User: How does a nanobody grip a patch of helix and strand where greasy side chains lie among polar ones? It must displace water without stranding groups that need hydrogen bonds. The target is a DUF1508 domain-containing protein from Micromonosporaceae.

Target sequence: MEQRKHWWNGKWGRAARKDVYLRVSGDQWYVEQRAGGAEGVSHFFEYSSEEDALNTVRMLLAAPGDWRELSVRPPSR

Starting nanobody: QLQLVESGGGLVQAGGSMRLSCAASRNIINYIMGWHRQAPGKQRELVAKIDDDGTAYADSVKGRFTISRDNTKNTVYLQMNSLKVEDTAVYYCAALSVRTMGMYWGQGTQVTVSS

Model: The task is to match both shape and polarity. Every structure and outcome here is computed, with nothing measured in a lab. All mutations are in the binder, and each variant is built on and compared with the best design so far. Numbering runs sequentially along each chain, following no antibody scheme.

User: What does p.Gly102Trp + p.Met103Thr do in the CDR3 loop?

Model: Gly102 grazes target Phe45, while Met103 rests on the target helix at Asn55, Thr56 and Met59. Predicted affinity falls sharply, and no reliable binding arrangement emerges. Threonine may be too short to cover the helix, though the tryptophan could also contribute.

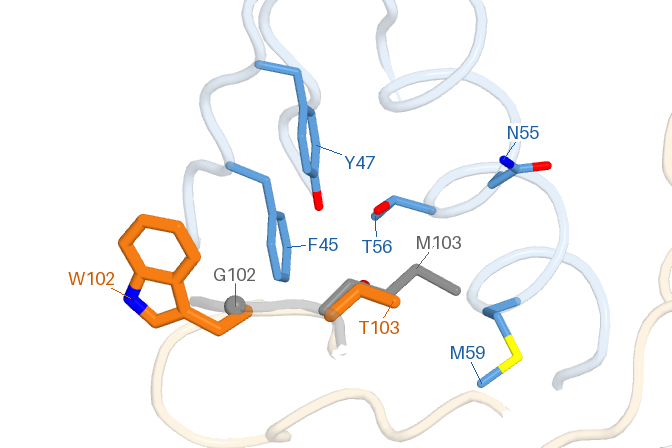
Binder p.Gly102Trp + p.Met103Thr is overlaid on the earlier pose, with old side chains gray, new ones orange and target residues, including Phe45, Asn55 and Met59, blue. The close-ups each come from a single predicted structure, whose polar contacts are dashed; a bond that most other predictions lack is treated as absent in the text.

User: And p.Gly34Ala + p.Leu96Asp?

Model: Gly34 in CDR1 just reaches target Met59, and Leu96 in CDR3 nestles among target Phe45, Thr56, Met59 and Leu60. Predicted binding is far weaker, with the binder's placement uncertain. Burying a carboxylate among mostly nonpolar groups is the likely cost, although neither mutation is tested alone.

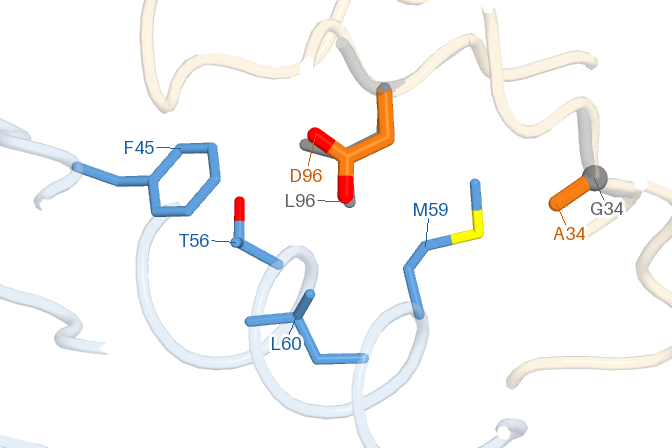
Binder p.Gly34Ala + p.Leu96Asp is overlaid on the earlier pose beside target Phe45, Met59 and Leu60.

User: What about p.Thr100Leu + p.Met101Gly?

Model: In CDR3, Thr100 has no consistent partner, while Met101 lies along target strand residues His43, Phe44 and Phe45. Predicted affinity rises greatly, making this the best design so far, and both mutations carry forward. Leu100 also lacks a steady contact, and Gly101 only brushes target Phe44 and Phe45, so contacts do not explain the gain. Glycine might let the loop bend more comfortably, but the credit belongs to the pair.

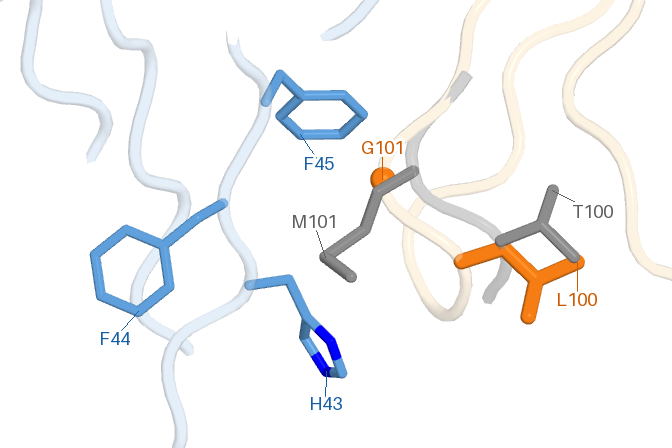
Binder p.Thr100Leu + p.Met101Gly appears with target His43, Phe44 and Phe45.

User: How does p.Leu96Ser + p.Val98Ile fare?

Model: Leu96 bridges the target's strand and helix, and its CDR3 neighbour Val98 leans on target His43 and Phe45. This variant is expected to be a much weaker binder. It has no dependable placement. Serine gives up most of leucine's nonpolar surface, making it a likelier cause than the conservative isoleucine.

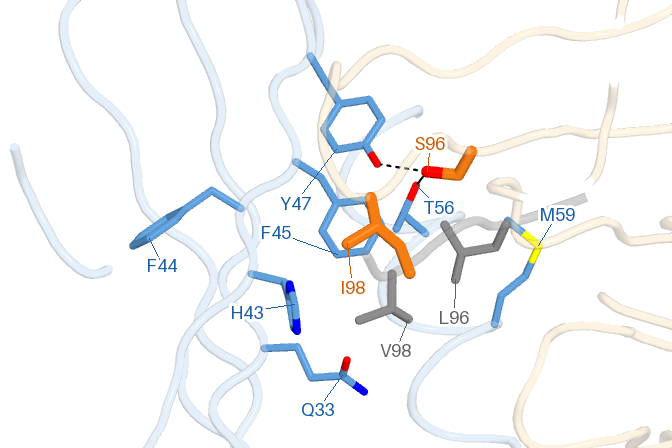
Binder p.Leu96Ser + p.Val98Ile is shown with target His43, Phe45 and Met59.

User: What does p.Leu96Ser do alone?

Model: It replaces the side chain touching target Phe45, Thr56, Met59 and Leu60. Predicted affinity falls steeply. The binder sits differently, with Ser96 against target His43 and Phe45 and hydrogen bonded to that histidine. This mutation suffices for a large loss, and the polar bond apparently cannot replace leucine's reach to the helix.

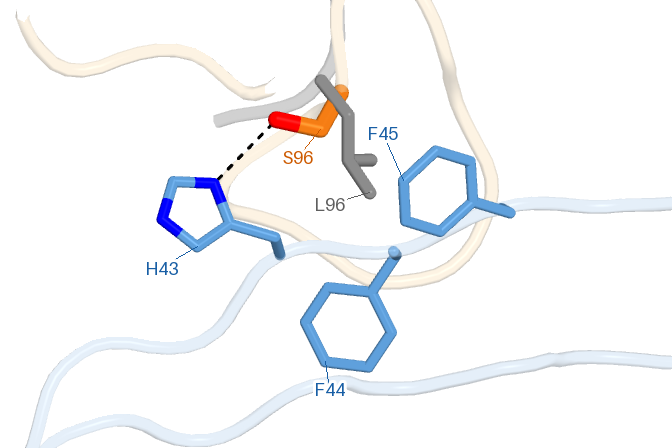
Binder p.Leu96Ser appears near target His43, Phe44 and Phe45, with the old binder overlaid on the new pose.

User: What happens with p.Ala56Glu + p.Gly101Tyr?

Model: Ala56 in CDR2 meets Ala62 in a target loop, and Gly101 skims target Phe44 and Phe45. Predicted binding is much weaker, and the complex is poorly defined. A charge may suit the target's alanine badly, or tyrosine may restrict a loop that benefits from glycine.

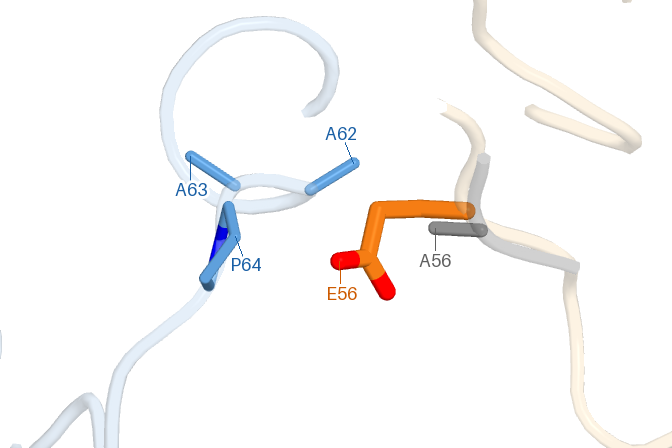
Binder p.Ala56Glu is drawn with target Ala62, Ala63 and Pro64.

User: And p.Ala56Ser + p.Leu96His?

Model: Ala56 touches target Ala62, while Leu96 sits between target Phe45 and the helix. There is a large fall in predicted affinity, with no trustworthy contacts to inspect. Both mutations add polarity at nonpolar contacts, and histidine's flat, polar ring probably substitutes poorly for leucine.

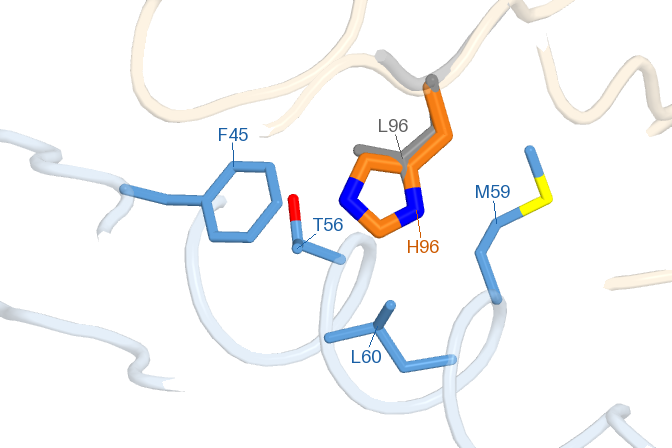
Binder p.Leu96His is overlaid on the earlier pose among target Phe45, Thr56, Met59 and Leu60.

User: What comes of p.Leu96Tyr + p.Arg99Tyr?

Model: Leu96 adjoins target Phe45 and the helix, whereas Arg99 in CDR3 hardly reaches target His43. The result is expected to be a far weaker binder. Its position on the target is unresolved. Tyrosine may be too long and rigid for the space at 96, though the second mutation clouds that reading.

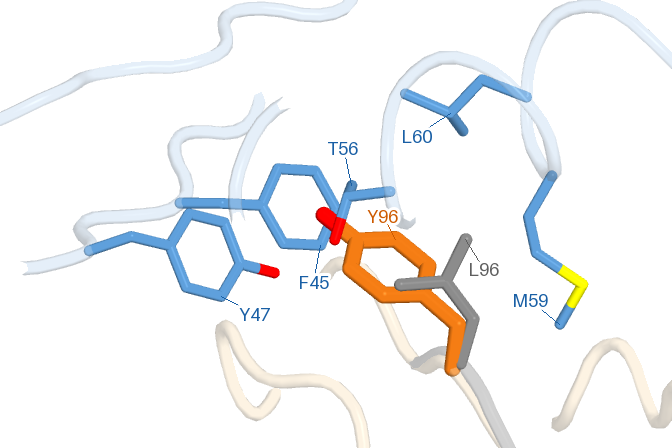
Binder p.Leu96Tyr is overlaid on the earlier pose near target Phe45, Tyr47 and Met59.

User: What about p.Arg99Glu?

Model: Arg99 makes only glancing contact with target His43. Predicted affinity is essentially unchanged, and arginine stays. Glu99 touches the same histidine just as lightly, suggesting that charge matters little at this edge.

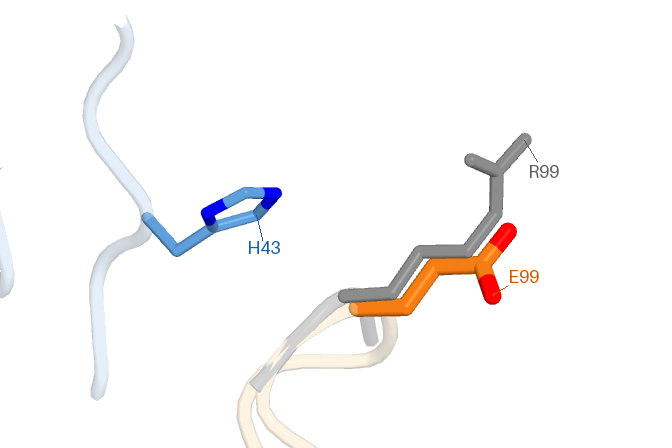
Binder p.Arg99Glu is shown beside target His43.

User: How about p.Ser97Val + p.Val98Thr?

Model: Ser97 in CDR3 brushes target Phe45, and Val98 presses against target His43 and Phe45. Predicted binding becomes far weaker, without a convincing docked position. Threonine keeps valine's shape but swaps a methyl for a hydroxyl, which may be costly to bury. Valine at 97 could also distort the loop.

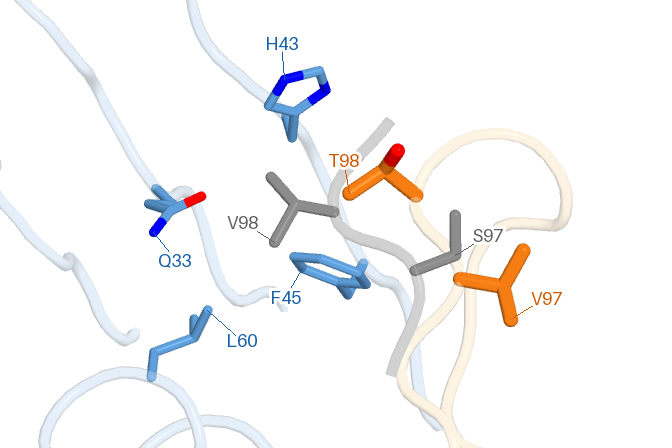
Binder p.Ser97Val + p.Val98Thr appears with target Gln33, His43, Phe45 and Leu60.

User: And p.Ile32Asn + p.Leu96Val?

Model: Ile32 in CDR1 contacts target Met59, which is also among Leu96's partners. Predicted affinity falls a long way, and the new contacts are uncertain. Valine is nonpolar but may be too short to span strand and helix, while asparagine puts an amide in place of a greasy contact.

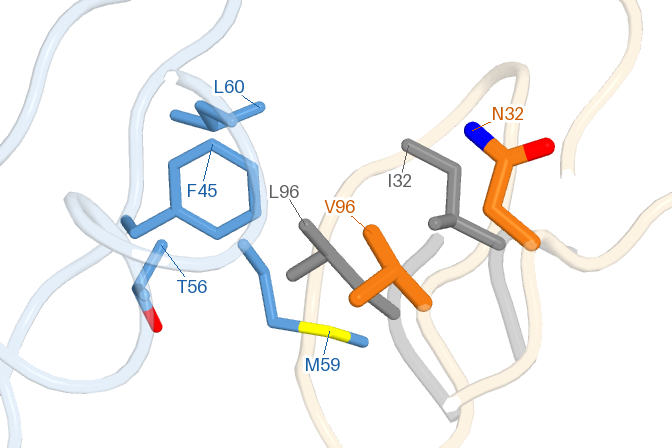
Binder p.Ile32Asn + p.Leu96Val is overlaid on the earlier pose beside target Phe45, Met59 and Leu60.

User: What does p.Ile32Leu + p.Gly34Phe do?

Model: Both CDR1 residues face target Met59, Ile32 closely and Gly34 marginally. A much weaker binder is expected, and no clear complex emerges. Phenylalanine may fill space that the target's methionine needs, though altered branching at 32 could matter too.

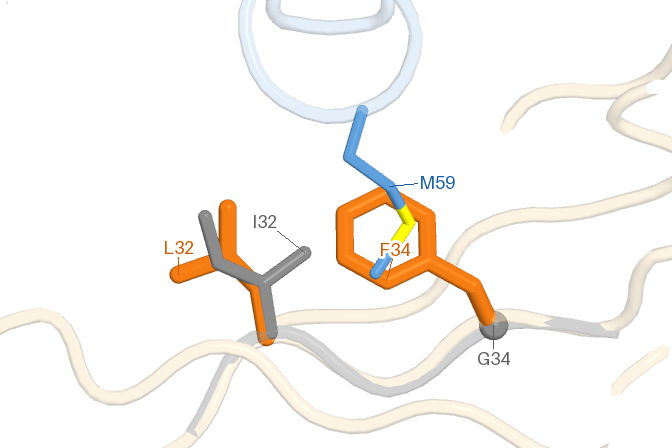
Binder p.Ile32Leu + p.Gly34Phe is overlaid on the earlier pose next to target Met59.

User: What happens with p.Lys49Leu?

Model: Lys49 in CDR2 lies against target Ala62. Predicted binding is weaker, so lysine stays. Leu49 contacts target Met59 instead. Lysine's length and amino group may better suit the end of this helix, where backbone carbonyls can accept hydrogen bonds.

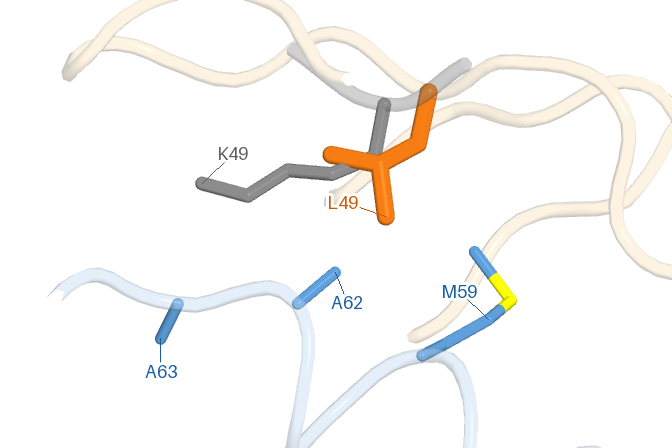
Binder p.Lys49Leu is drawn with target Met59, Ala62 and Ala63.

User: And p.Ser97Asp + p.Gly102Arg?

Model: Both old residues merely skim target Phe45. Predicted affinity holds about level, and neither mutation is kept. The replacements skim that ring too, while binder Asp53 gains a contact with target Pro64. These positions probably stay exposed enough for water to accommodate their charges.

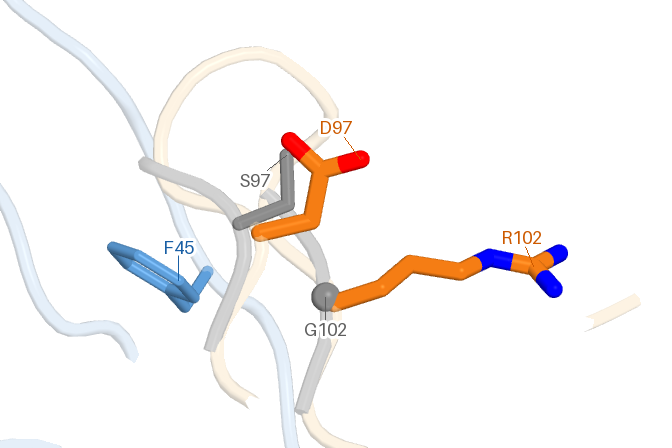
Binder p.Ser97Asp + p.Gly102Arg appears beside target Phe45.

User: How does p.Ala94Tyr fare?

Model: Ala94, at the base of CDR3, lightly touches target Met59. Predicted affinity falls heavily, and the binder cannot be placed reliably. A large ring probably crowds the methionine, so a light contact need not mean spare room.

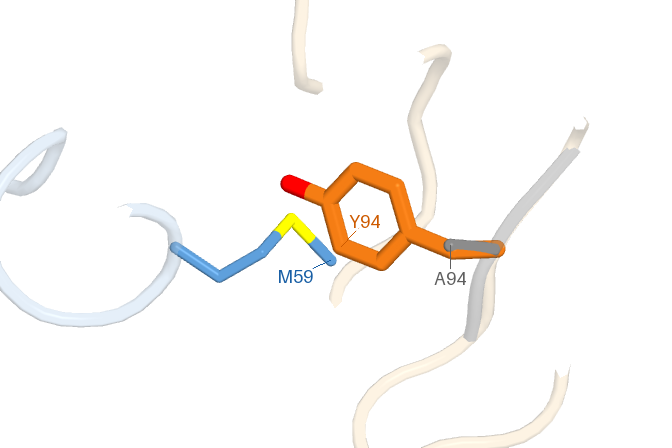
Binder p.Ala94Tyr is overlaid on the earlier pose near target Met59.

User: What about p.Ala56Trp + p.Val98Ile?

Model: Ala56 meets target Ala62, and Val98 rests on target His43 and Phe45. Predicted binding is stronger, and both mutations join the best design so far. Trp56 still meets Ala62, while Ile98 keeps both strand contacts and adds target Leu60. Binder Lys49 now lies against target Met59 and hydrogen bonds to the backbone of Met59 and Ala62, while binder Ile32 loses its contact with that methionine. Fuller packing and the new bonds plausibly help, but neither mutation can be credited alone.

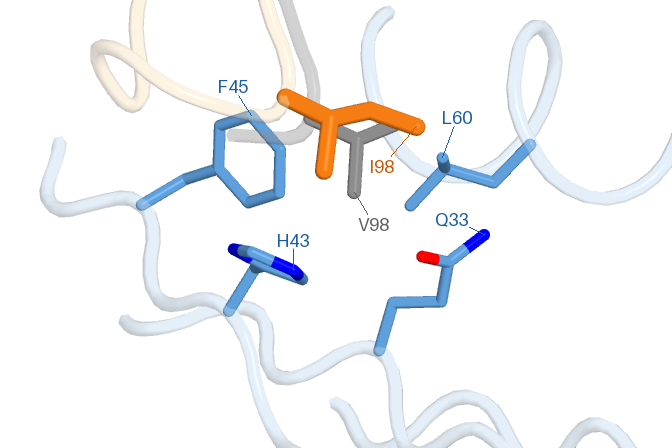
Binder p.Val98Ile is shown with target Gln33, His43, Phe45 and Leu60.

User: And p.Gly102Leu?

Model: Gly102 now grazes target Phe45 and Tyr47. Predicted affinity rises, so this becomes the best design so far. Leu102 only brushes target Phe45, and binder Leu96 loses its contact with target Thr56, so the contacts offer no explanation. Leucine may steady the loop.

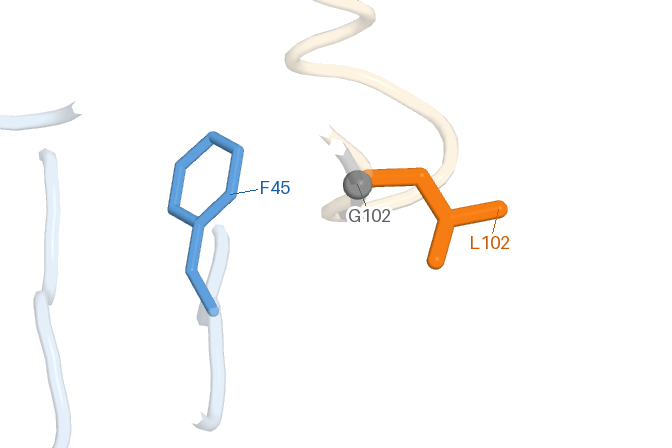
Binder p.Gly102Leu is drawn beside target Phe45.

User: What does p.Lys49Asp + p.Ala94Leu do?

Model: Lys49 rests on target Met59 and Ala62 and bonds to their backbone, while Ala94 just reaches that methionine. The variant is expected to be a far weaker binder and is not kept. No credible arrangement emerges. Aspartate cannot donate lysine's hydrogen bonds, and leucine may crowd position 94, so either could be responsible.

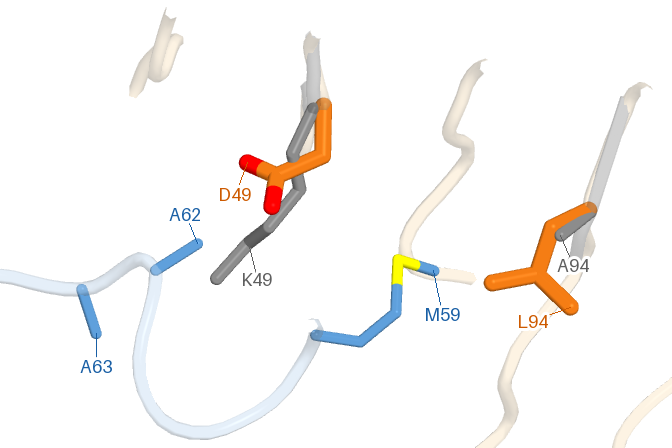
Binder p.Lys49Asp + p.Ala94Leu is overlaid on the earlier pose near target Met59, Ala62 and Ala63.

User: Which design is best overall?

Model: It carries p.Ala56Trp + p.Val98Ile + p.Thr100Leu + p.Met101Gly + p.Gly102Leu. Its predicted binding is far stronger than the starting nanobody's, and its interface is modelled with confidence.

Final sequence: QLQLVESGGGLVQAGGSMRLSCAASRNIINYIMGWHRQAPGKQRELVAKIDDDGTWYADSVKGRFTISRDNTKNTVYLQMNSLKVEDTAVYYCAALSIRLGLMYWGQGTQVTVSS

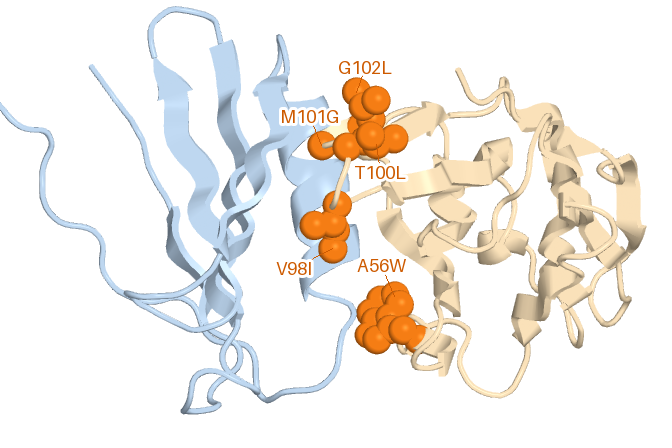
The whole final complex shows the target in pale blue and the binder in pale orange, with side chains that differ from the start as orange spheres.

User: What does this target want from a binder?

Model: The predictions favor closely fitted nonpolar side chains over target Phe45, Met59 and Leu60. Binder Leu96 touches all three, and every variant replacing it has far weaker predicted binding. Binder Ile98 extends that cover across target Gln33, His43, Phe45 and Leu60. Along the helix, binder Met103 and framework residues His36 and Leu46 meet target Met59, while framework Trp105 rests on target Asn55.

At the helix's end, the predictions favor a long hydrogen bond donor, binder Lys49, with Trp56 accommodated against target Ala62. They also favor Leu100 with Gly101, and Leu102, perhaps for loop shape. Charge appears tolerated at binder position 99, and at 97 and 102 when introduced together.

The predictions argue against bulk at binder position 94, losing Lys49, and polar or differently sized residues at 96. With less certainty, since the mutations come in pairs, they also disfavor bulk at 34 and 101 and polar replacements at 56, 98 and 103.